# Reading a Predicted Interface: A Minibinder Against an SH3 Domain-Containing Protein

The target is an SH3 domain-containing protein from the Rhizobium/Agrobacterium group.

Target sequence: MKRSVIKDHKATYPDPIAFKAGDIVTLSGRTDIWDGHTWLWAQGPDGKVGWIPDSFLSSSDGTTRAVRQYQATELTCRKGDILLVIEEAHGWAWCKADNNQQGWVPLQNLSPIESGKVFPHLKPEEL

Starting binder design: QDALLRDPEFVRRVAAGLLDWERDYVERQFDHFMRAIEAGEIDPDDPSDYGGFYRLIRNAARDLQ

A model of the two together, with the target as the first chain:
């Protein structure tokens, strides 16, 4: 599942929130909606904060827990880079670069390739 | 307005209504983004370069109304 980068992306977040399935997450009560997804402002178990897709959390009896592992780490990449797409979620793709660095890249910054096929995608400079 | 993300007085006013851990985050991110702008690493006029900081500040600024 390799895709080419069609627009540069910069990882500007210096201290991304991360958690494991079952971790307790503290919600501020702030929510926002973008890209068709609801995001919750939250603090993770290590004290780091960030916007979390609502589908990654579950609340019961006043306690909110992660239903899966997650880290908000973003991947810096340049137009023309070829990335291995590992997971697509909430309008982003978790990618692995040739140097083994991993992180989220907006799906709109990646070439559209059919699911289930892996091709070297030589993207022209046009968009 | 996006220029307000660079105004320390505005950011502090927004942060005054936040929980303690939200305020600490805002202060650290503001300092980070000011240094990144000086280094030419981000475009000060592109909200996407601020990530979740932009969205938190805009969300919380509604409380000042």
């Amino acid at each position: 599942m390799k895709r080419s980068v069609i627009k540069d992306h910069k990882a500007t977040y210096p201290d991304p929130i991360a958690f494991k399935a079952g971790d307790i997450v503290t919600l501020s009560g702030r929510t926002d909606i973008w890209d068709g997804h609801t995001w919750l402002w939250a603090q993770g178990p290590d004290g780091k904060v960030g916007w979390i897709p609502d589908s990654f959390l579950s609340s019961s009896d006043g306690t909110t827990r992660a239903v899966r592992q997650y880290q908000a780490t973003e991947l810096t990449c340049r137009k023309g880079d070829i990335l291995l797409v590992i997971e697509e979620a909430h309008g982003w793709a978790w990618c692995k670069a040739d140097n083994n660095q991993q992180g989220w890249v907006p799906l709109q910054n990646l070439s559209p390739i059919e699911s289930g096929k892996v091709f070297p995608h030589l993207k022209p400079e046009e968009l | 307005q996006d220029a307000l993300l660079r105004d320390p007085e505005f950011v502090r006013r927004v942060a005054a209504g936040l929980l303690d851990w939200e305020r600490d985050y805002v202060e650290r991110q503001f300092d980070h983004f000011m240094r990144a702008i000086e280094a030419g690493e981000i475009d000060p006029d592109d909200p996407s370069d601020y990530g979740g900081f932009y969205r938190l500040i805009r969300n919380a600024a509604r409380d000042l109304q």

Every structure and every outcome described here is computed, not measured: likely, perhaps, but unverified.

## 1. A36R

What is the net effect on predicted binding when the best design so far, for now the starting design, is altered to give the A36R variant? No net effect is expected. Binder Ala36, on helix 3, has no steady contact with the target. Arg36 gains a side-chain hydrogen bond to the backbone of target Ala11, but binder Ile42 and Asp49 lose contacts with target Thr12. Perhaps the gain and the losses cancel. The starting design stays the best.

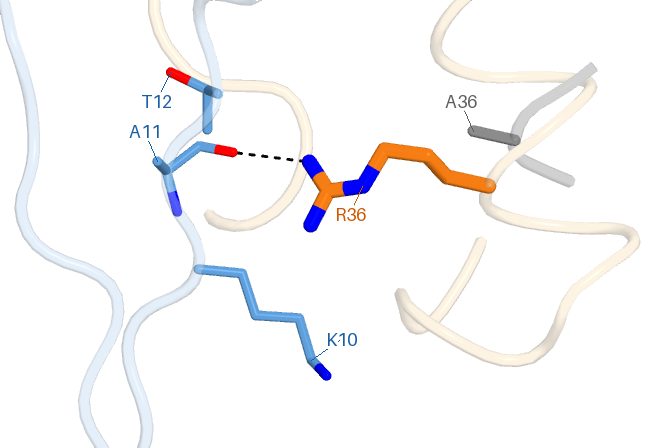
Close-up of A36R, with the old side chain in gray, the new one in orange and target residues Lys10, Ala11 and Thr12 in blue. The close-ups each come from a single predicted structure, whose polar contacts are dashed; the text goes by what most predictions agree on, which may be fewer bonds.

## 2. I42A and F53T

Do I42A and F53T, made together, weaken or strengthen binding to the target? The prediction is that they weaken it. Binder Ile42, in a loop, rests against target Thr12, while Phe53, on helix 4, only grazes target Tyr13. The model settles on no trustworthy arrangement for the variant, so its new contacts can't be read. Both mutations shrink a hydrophobic side chain, which may cost contact surface, but the pair doesn't show which matters more. Neither is kept.

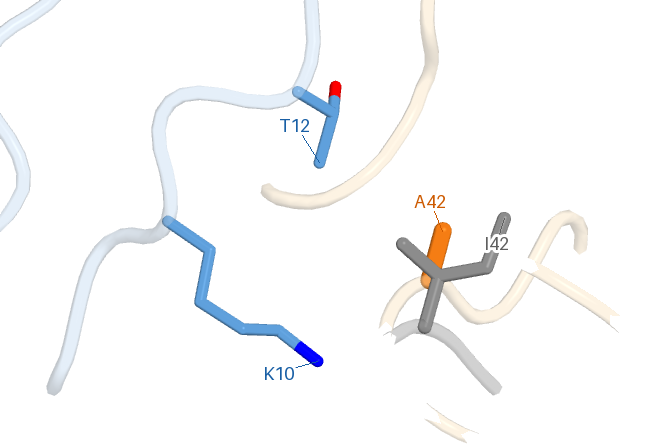
Close-up of I42A, the variant laid onto the earlier design's pose, with target residues Lys10 and Thr12.

## 3. R55E

How would you characterise the impact of R55E on the bound state? It is predicted to be destabilised. Binder Arg55, on helix 4, lies against target Trp34 and Trp51. Glu55 keeps Trp51, loses Trp34, and puts a negative charge near target Asp32. Repulsion between those like charges is a reasonable inference for the loss. The starting design remains the best.

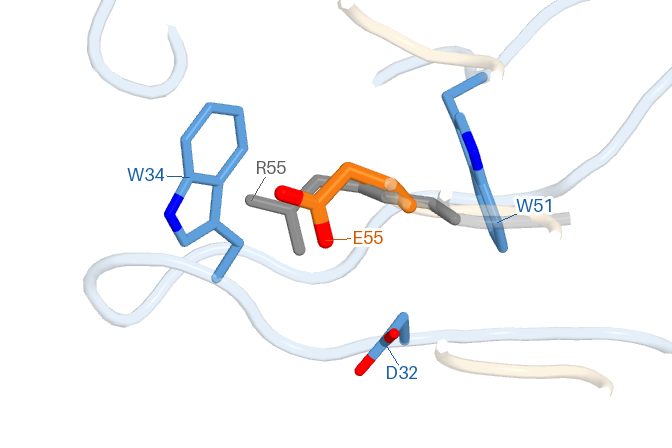
Close-up of R55E, with target residues Asp32, Trp34 and Trp51.

## 4. A36R, G51R and Y54R

Would you expect A36R, G51R and Y54R together to loosen this binder's hold on the target? No, the predicted hold tightens. On helix 4, Gly51 merely brushes target Tyr13, whereas Arg51 forms a salt bridge with target Glu74. Tyr54 has no steady contact, and neither does Arg54. On helix 3, Arg36 now sits near target Lys10, a like charge, and binder Tyr25 and His32 lose contacts with target Tyr13, Thr12 and Pro14.

The new salt bridge may outweigh those losses. A36R alone looked neutral, but nothing here separates G51R from Y54R. All three mutations are carried forward in the new best design.

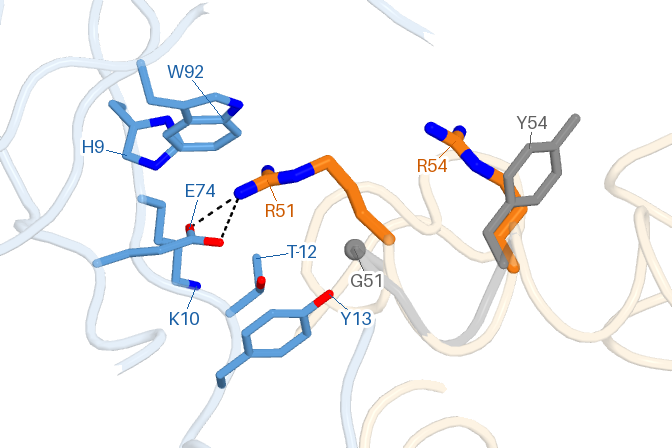
Close-up of G51R and Y54R, with target residues His9, Lys10, Thr12, Tyr13, Glu74 and Trp92.

## 5. R62Y

Is R62Y favourable or unfavourable for binding? Unfavourable, and by a large predicted margin. Binder Arg62, on helix 4, forms a salt bridge with target Asp32. Tyr62 finds no steady contact at all. Binder His32 regains its packing against target Pro14, but that evidently doesn't compensate. The likely reason is simple: tyrosine has no positive charge to offer an aspartate. Arg62 stays.

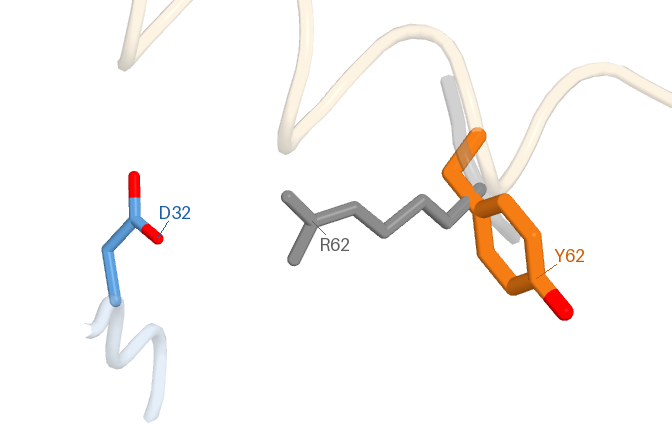
Close-up of R62Y, with target residue Asp32.

## 6. R55I

What is the net effect on binding when the best design so far is altered to give the R55I variant? A net loss is predicted. Ile55 still packs against target Trp34 and Trp51, and touches Asp32 as well. So what is missing? Binder Asn59 loses its packing on Trp51, and the positive charge at position 55 is gone. R55E removed that charge too, so a preference for a positive side chain near Asp32 would fit both variants. Arg55 stays.

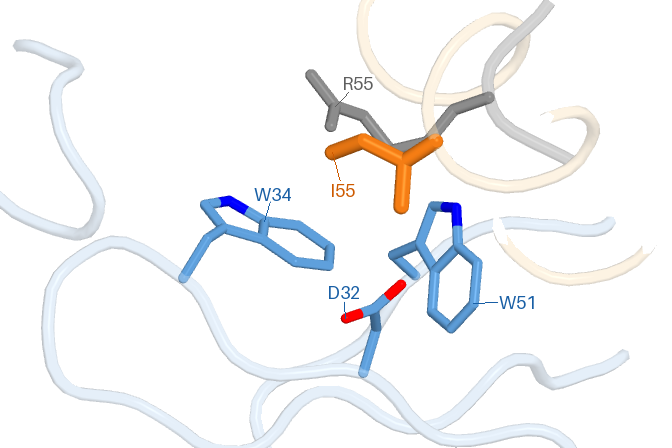
Close-up of R55I, with target residues Asp32, Trp34 and Trp51.

## 7. N59S

Does N59S weaken or strengthen binding to the target? It is predicted to weaken it. Binder Asn59, on helix 4, hydrogen-bonds to target Arg30 and Asp32 and to the backbone of Thr31, and packs against Trp51. Ser59 keeps only hydrogen bonds to Arg30. Binder Arg62 also loses its salt bridge with Asp32. New contacts appear elsewhere, including one between binder Arg51 and target Asp35, yet the balance is negative. Serine is probably too short to replace everything asparagine does. Asn59 stays.

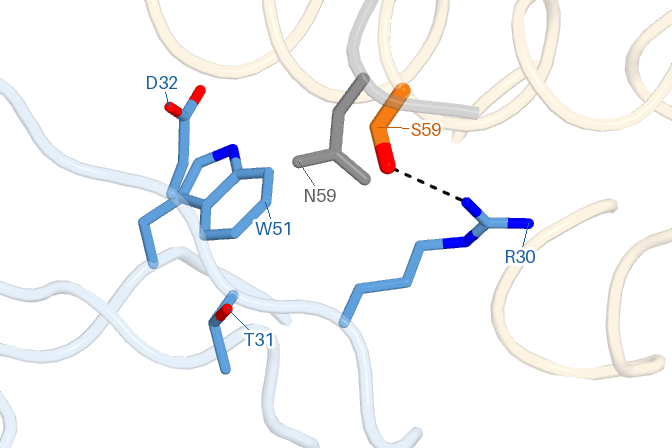
Close-up of N59S, with target residues Arg30, Thr31, Asp32 and Trp51.

## 8. R51A and A60S

How would you characterise the impact of R51A and A60S on the bound state? It is predicted to be strongly destabilised. Arg51 holds the salt bridge with target Glu74; Ala60, also on helix 4, only skims target Arg30. No reliable placement emerges for the variant. Alanine can't pair with Glu74, which may explain much of the loss, though A60S was never tried alone. Both mutations are dropped.

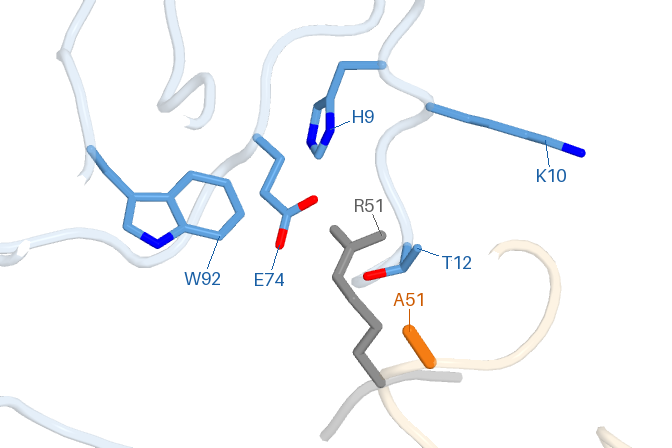
Close-up of R51A, the variant laid onto the earlier design's pose, with target residues His9, Lys10, Thr12, Glu74 and Trp92.

## 9. E22N and R55E

Would you expect E22N combined with R55E to loosen this binder's hold on the target? Yes, and the predicted loosening is large. Binder Glu22, on helix 3, packs on target Ser28 and Trp41 and hydrogen-bonds to Trp41. Arg55 still lies on Trp34 and Trp51. The variant's pose is too uncertain to show what replaces these contacts. R55E already looked harmful by itself in the starting design; E22N may add to that by removing a negative charge near target Arg30. Neither is kept.

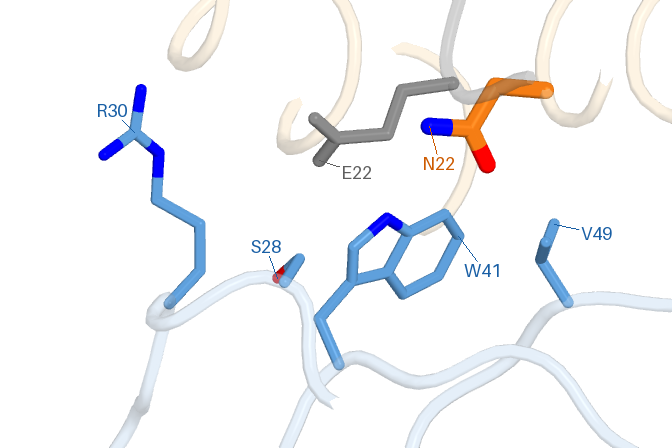
Close-up of E22N, with target residues Ser28, Arg30, Trp41 and Val49.

## 10. E22W and R51D

Are E22W and R51D, as a pair, favourable or unfavourable for binding? Unfavourable, again by a large predicted margin. Glu22 loses its acid group to a bulky aromatic, and Arg51, the partner of target Glu74, becomes an acid itself. The model can't place the result dependably. Like charges at position 51 and Glu74 would be expected to repel, but the two mutations can't be judged separately. The best design is unchanged.

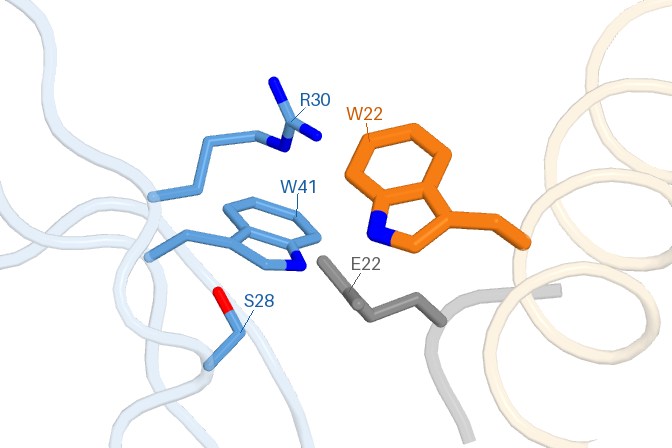
Close-up of E22W, the variant laid onto the earlier design's pose, with target residues Ser28, Arg30 and Trp41.

## 11. G52P

What is the net effect on binding when the best design so far is altered to give the G52P variant? A net gain is predicted. Binder Gly52, on helix 4, makes a backbone hydrogen bond to target Trp51. Pro52 keeps that bond and adds packing against target Thr12. The extra nonpolar surface is a plausible reason for the gain. G52P is carried forward.

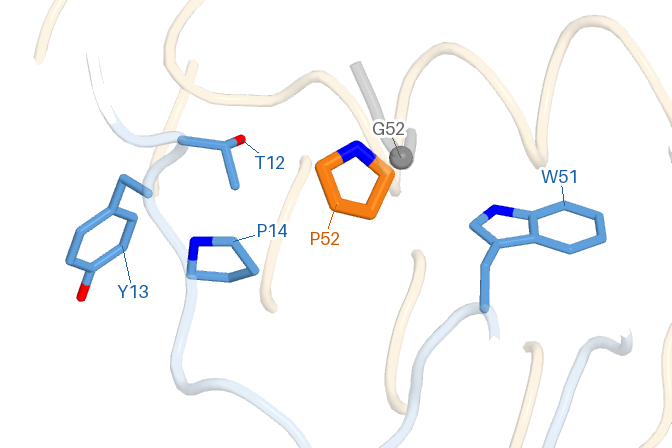
Close-up of G52P, with target residues Thr12, Tyr13, Pro14 and Trp51.

## 12. E22M and Y50V

Do E22M and Y50V together weaken or strengthen binding to the target? They are predicted to weaken it greatly. Glu22 packs on and hydrogen-bonds to target Trp41; Tyr50, in a loop, lightly touches target Thr12 and Tyr13. The variant gives no dependable pose. Met22 lacks the acid's charge and Val50 lacks the aromatic ring, so either change could contribute. Neither is kept.

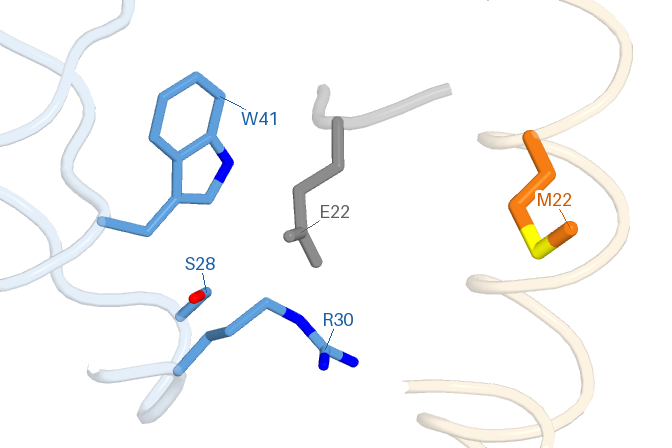
Close-up of E22M, the variant laid onto the earlier design's pose, with target residues Ser28, Arg30 and Trp41.

## 13. M34Q and D49Q

How would you characterise the impact of M34Q and D49Q on the bound state? It is predicted to be destabilised. Position 34, on helix 3, has no steady target contact before or after. In its loop, Asp49 has a salt bridge with target Lys10 and backbone hydrogen bonds to Thr12 and Tyr13; Gln49 keeps only the one to Thr12. Arg51 also loses its salt bridge with Glu74, a lost charge pair that may matter here. The blame can't be divided between the two mutations, and neither is kept.

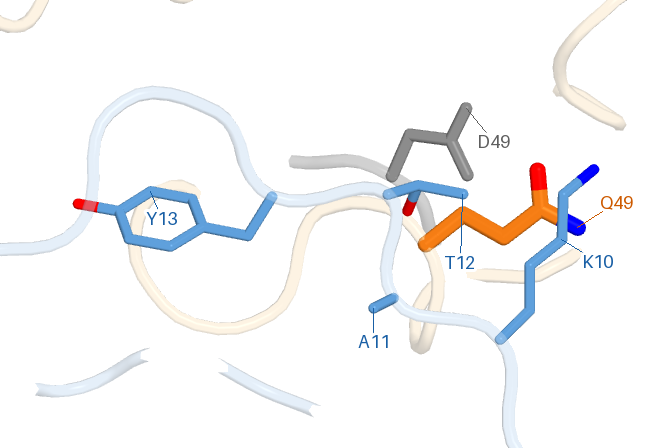
Close-up of D49Q, with target residues Lys10, Ala11, Thr12 and Tyr13.

## 14. L18N, E22N and L56Y

Would you expect L18N, E22N and L56Y together to loosen this binder's hold on the target? Yes, by a wide predicted margin. Loop residue Leu18 just touches target Arg30, Glu22 engages Trp41, and Leu56, on helix 4, packs on Trp41 and Trp51. The variant's contacts can't be trusted. Losing the acid at position 22 is one candidate cause, but three changes at once leave the question open. All three are dropped.

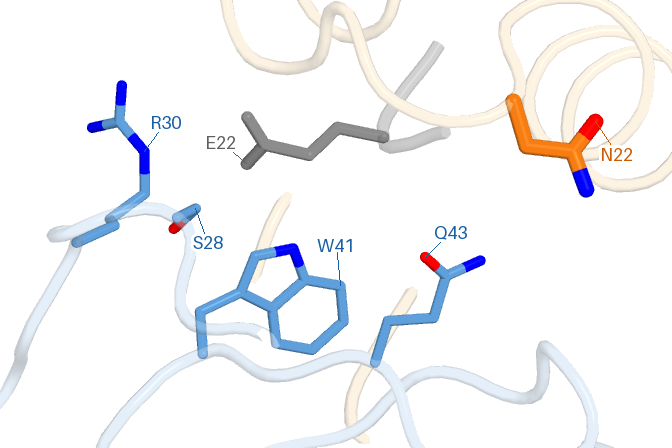
Close-up of E22N, the variant laid onto the earlier design's pose, with target residues Ser28, Arg30, Trp41 and Gln43.

## 15. Y50R

Is Y50R favourable or unfavourable for binding? Unfavourable, with a large predicted loss. Arg50 gains packing on target Trp92, and binder Pro52 reaches Tyr13 and Trp41. Against that, His32 leaves Tyr13 and Asp49 loses its salt bridge with Lys10. Like valine, arginine lacks tyrosine's aromatic ring, so this spot may favour an aromatic. Tyr50 stays.

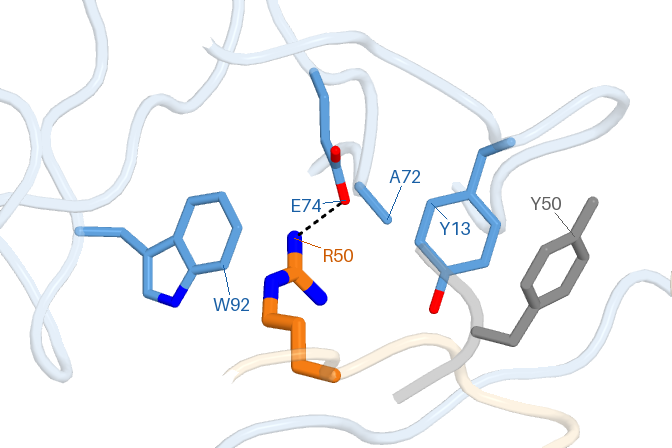
Close-up of Y50R, the old binder laid onto the new pose, with target residues Tyr13, Ala72, Glu74 and Trp92.

## 16. H32D and D49Q

What is the net effect on binding when the best design so far is altered to give the H32D and D49Q variant? A net gain is predicted. Binder His32, on helix 3, hydrogen-bonds to and packs on target Tyr13; binder Asp32 makes no steady contact. Gln49 gives up the salt bridge with Lys10 but packs on Lys10 and Tyr13, and its side chain hydrogen-bonds to Tyr13 and to the backbone of Ala11. Binder Ile42 now packs on Tyr13 too.

Glutamine's uncharged, polar side chain plausibly suits this mixed surface. Still, D49Q fared badly alongside M34Q, so its value seems to depend on its company. Both mutations are carried forward.

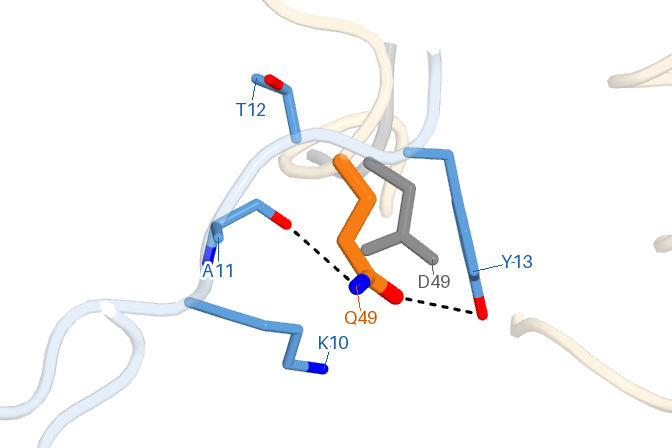
Close-up of D49Q, with target residues Lys10, Ala11, Thr12 and Tyr13.

## 17. Q29S, Q49D and D63E

Do Q29S, Q49D and D63E together weaken or strengthen binding to the target? They are predicted to weaken it. Position 29, on helix 3, makes only marginal contact either way. On helix 4, Glu63 keeps Asp63's salt bridge with target Arg30. Asp49 recovers the salt bridge with Lys10, but Gln49's contacts with Ala11 and Tyr13 disappear, and Arg36 and Ile42 also leave Tyr13. Those lost contacts may outweigh the regained charge pair, though the mutations aren't separated. None is kept.

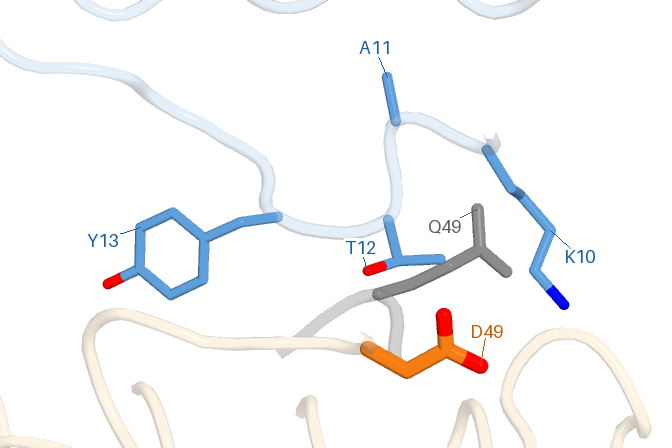
Close-up of Q49D, with target residues Lys10, Ala11, Thr12 and Tyr13.

## The overall best design

The best design overall is the H32D and D49Q variant, which also carries A36R, G51R, Y54R and G52P. It is predicted to bind far better than the starting design.

Final binder design: QDALLRDPEFVRRVAAGLLDWERDYVERQFDDFMRRIEAGEIDPDDPSQYRPFRRLIRNAARDLQ

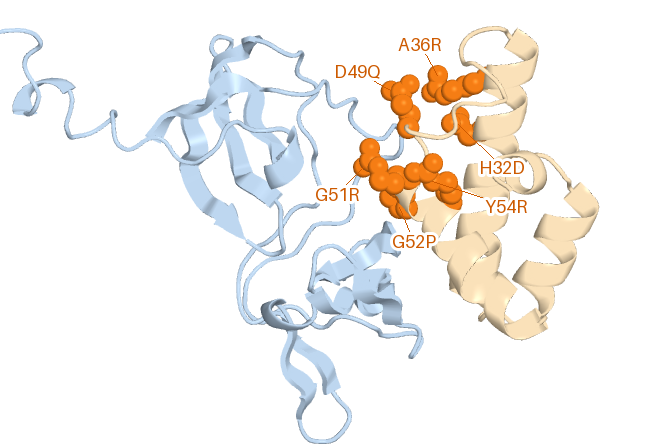
The whole final complex, target in pale blue and binder in pale orange, with the side chains that differ from the start as orange spheres.

## What this target wants from a binder

What do the predictions favor? First, charges that match. Target Asp32 calls for a positive side chain at position 62, and position 55 also favors arginine, which lies across Trp34 and Trp51. Arginine at 51 suits Glu74, though its replacements were always tested alongside other mutations. Near Arg30, keep acids at 22 and 63: every variant without Glu22 falls far behind, always in company, while glutamate at 63 at least preserves the salt bridge.

Second, side chains that fit. Asn59 reaches several target residues at once, and serine does not replace it. Proline at 52 adds contact with Thr12. Tyr50 seems to want its aromatic ring, and Ile42 probably its bulk. Trp21 and Leu56 cover target Trp41 with nonpolar surface; Trp21 was never varied, and Leu56 only within a group.

Third, context. Glutamine at 49 looks useful beside Tyr13 in the final design, but not in every combination. Avoid acids facing Asp32 or Glu74, and avoid trading away a working charge pair for bulk alone.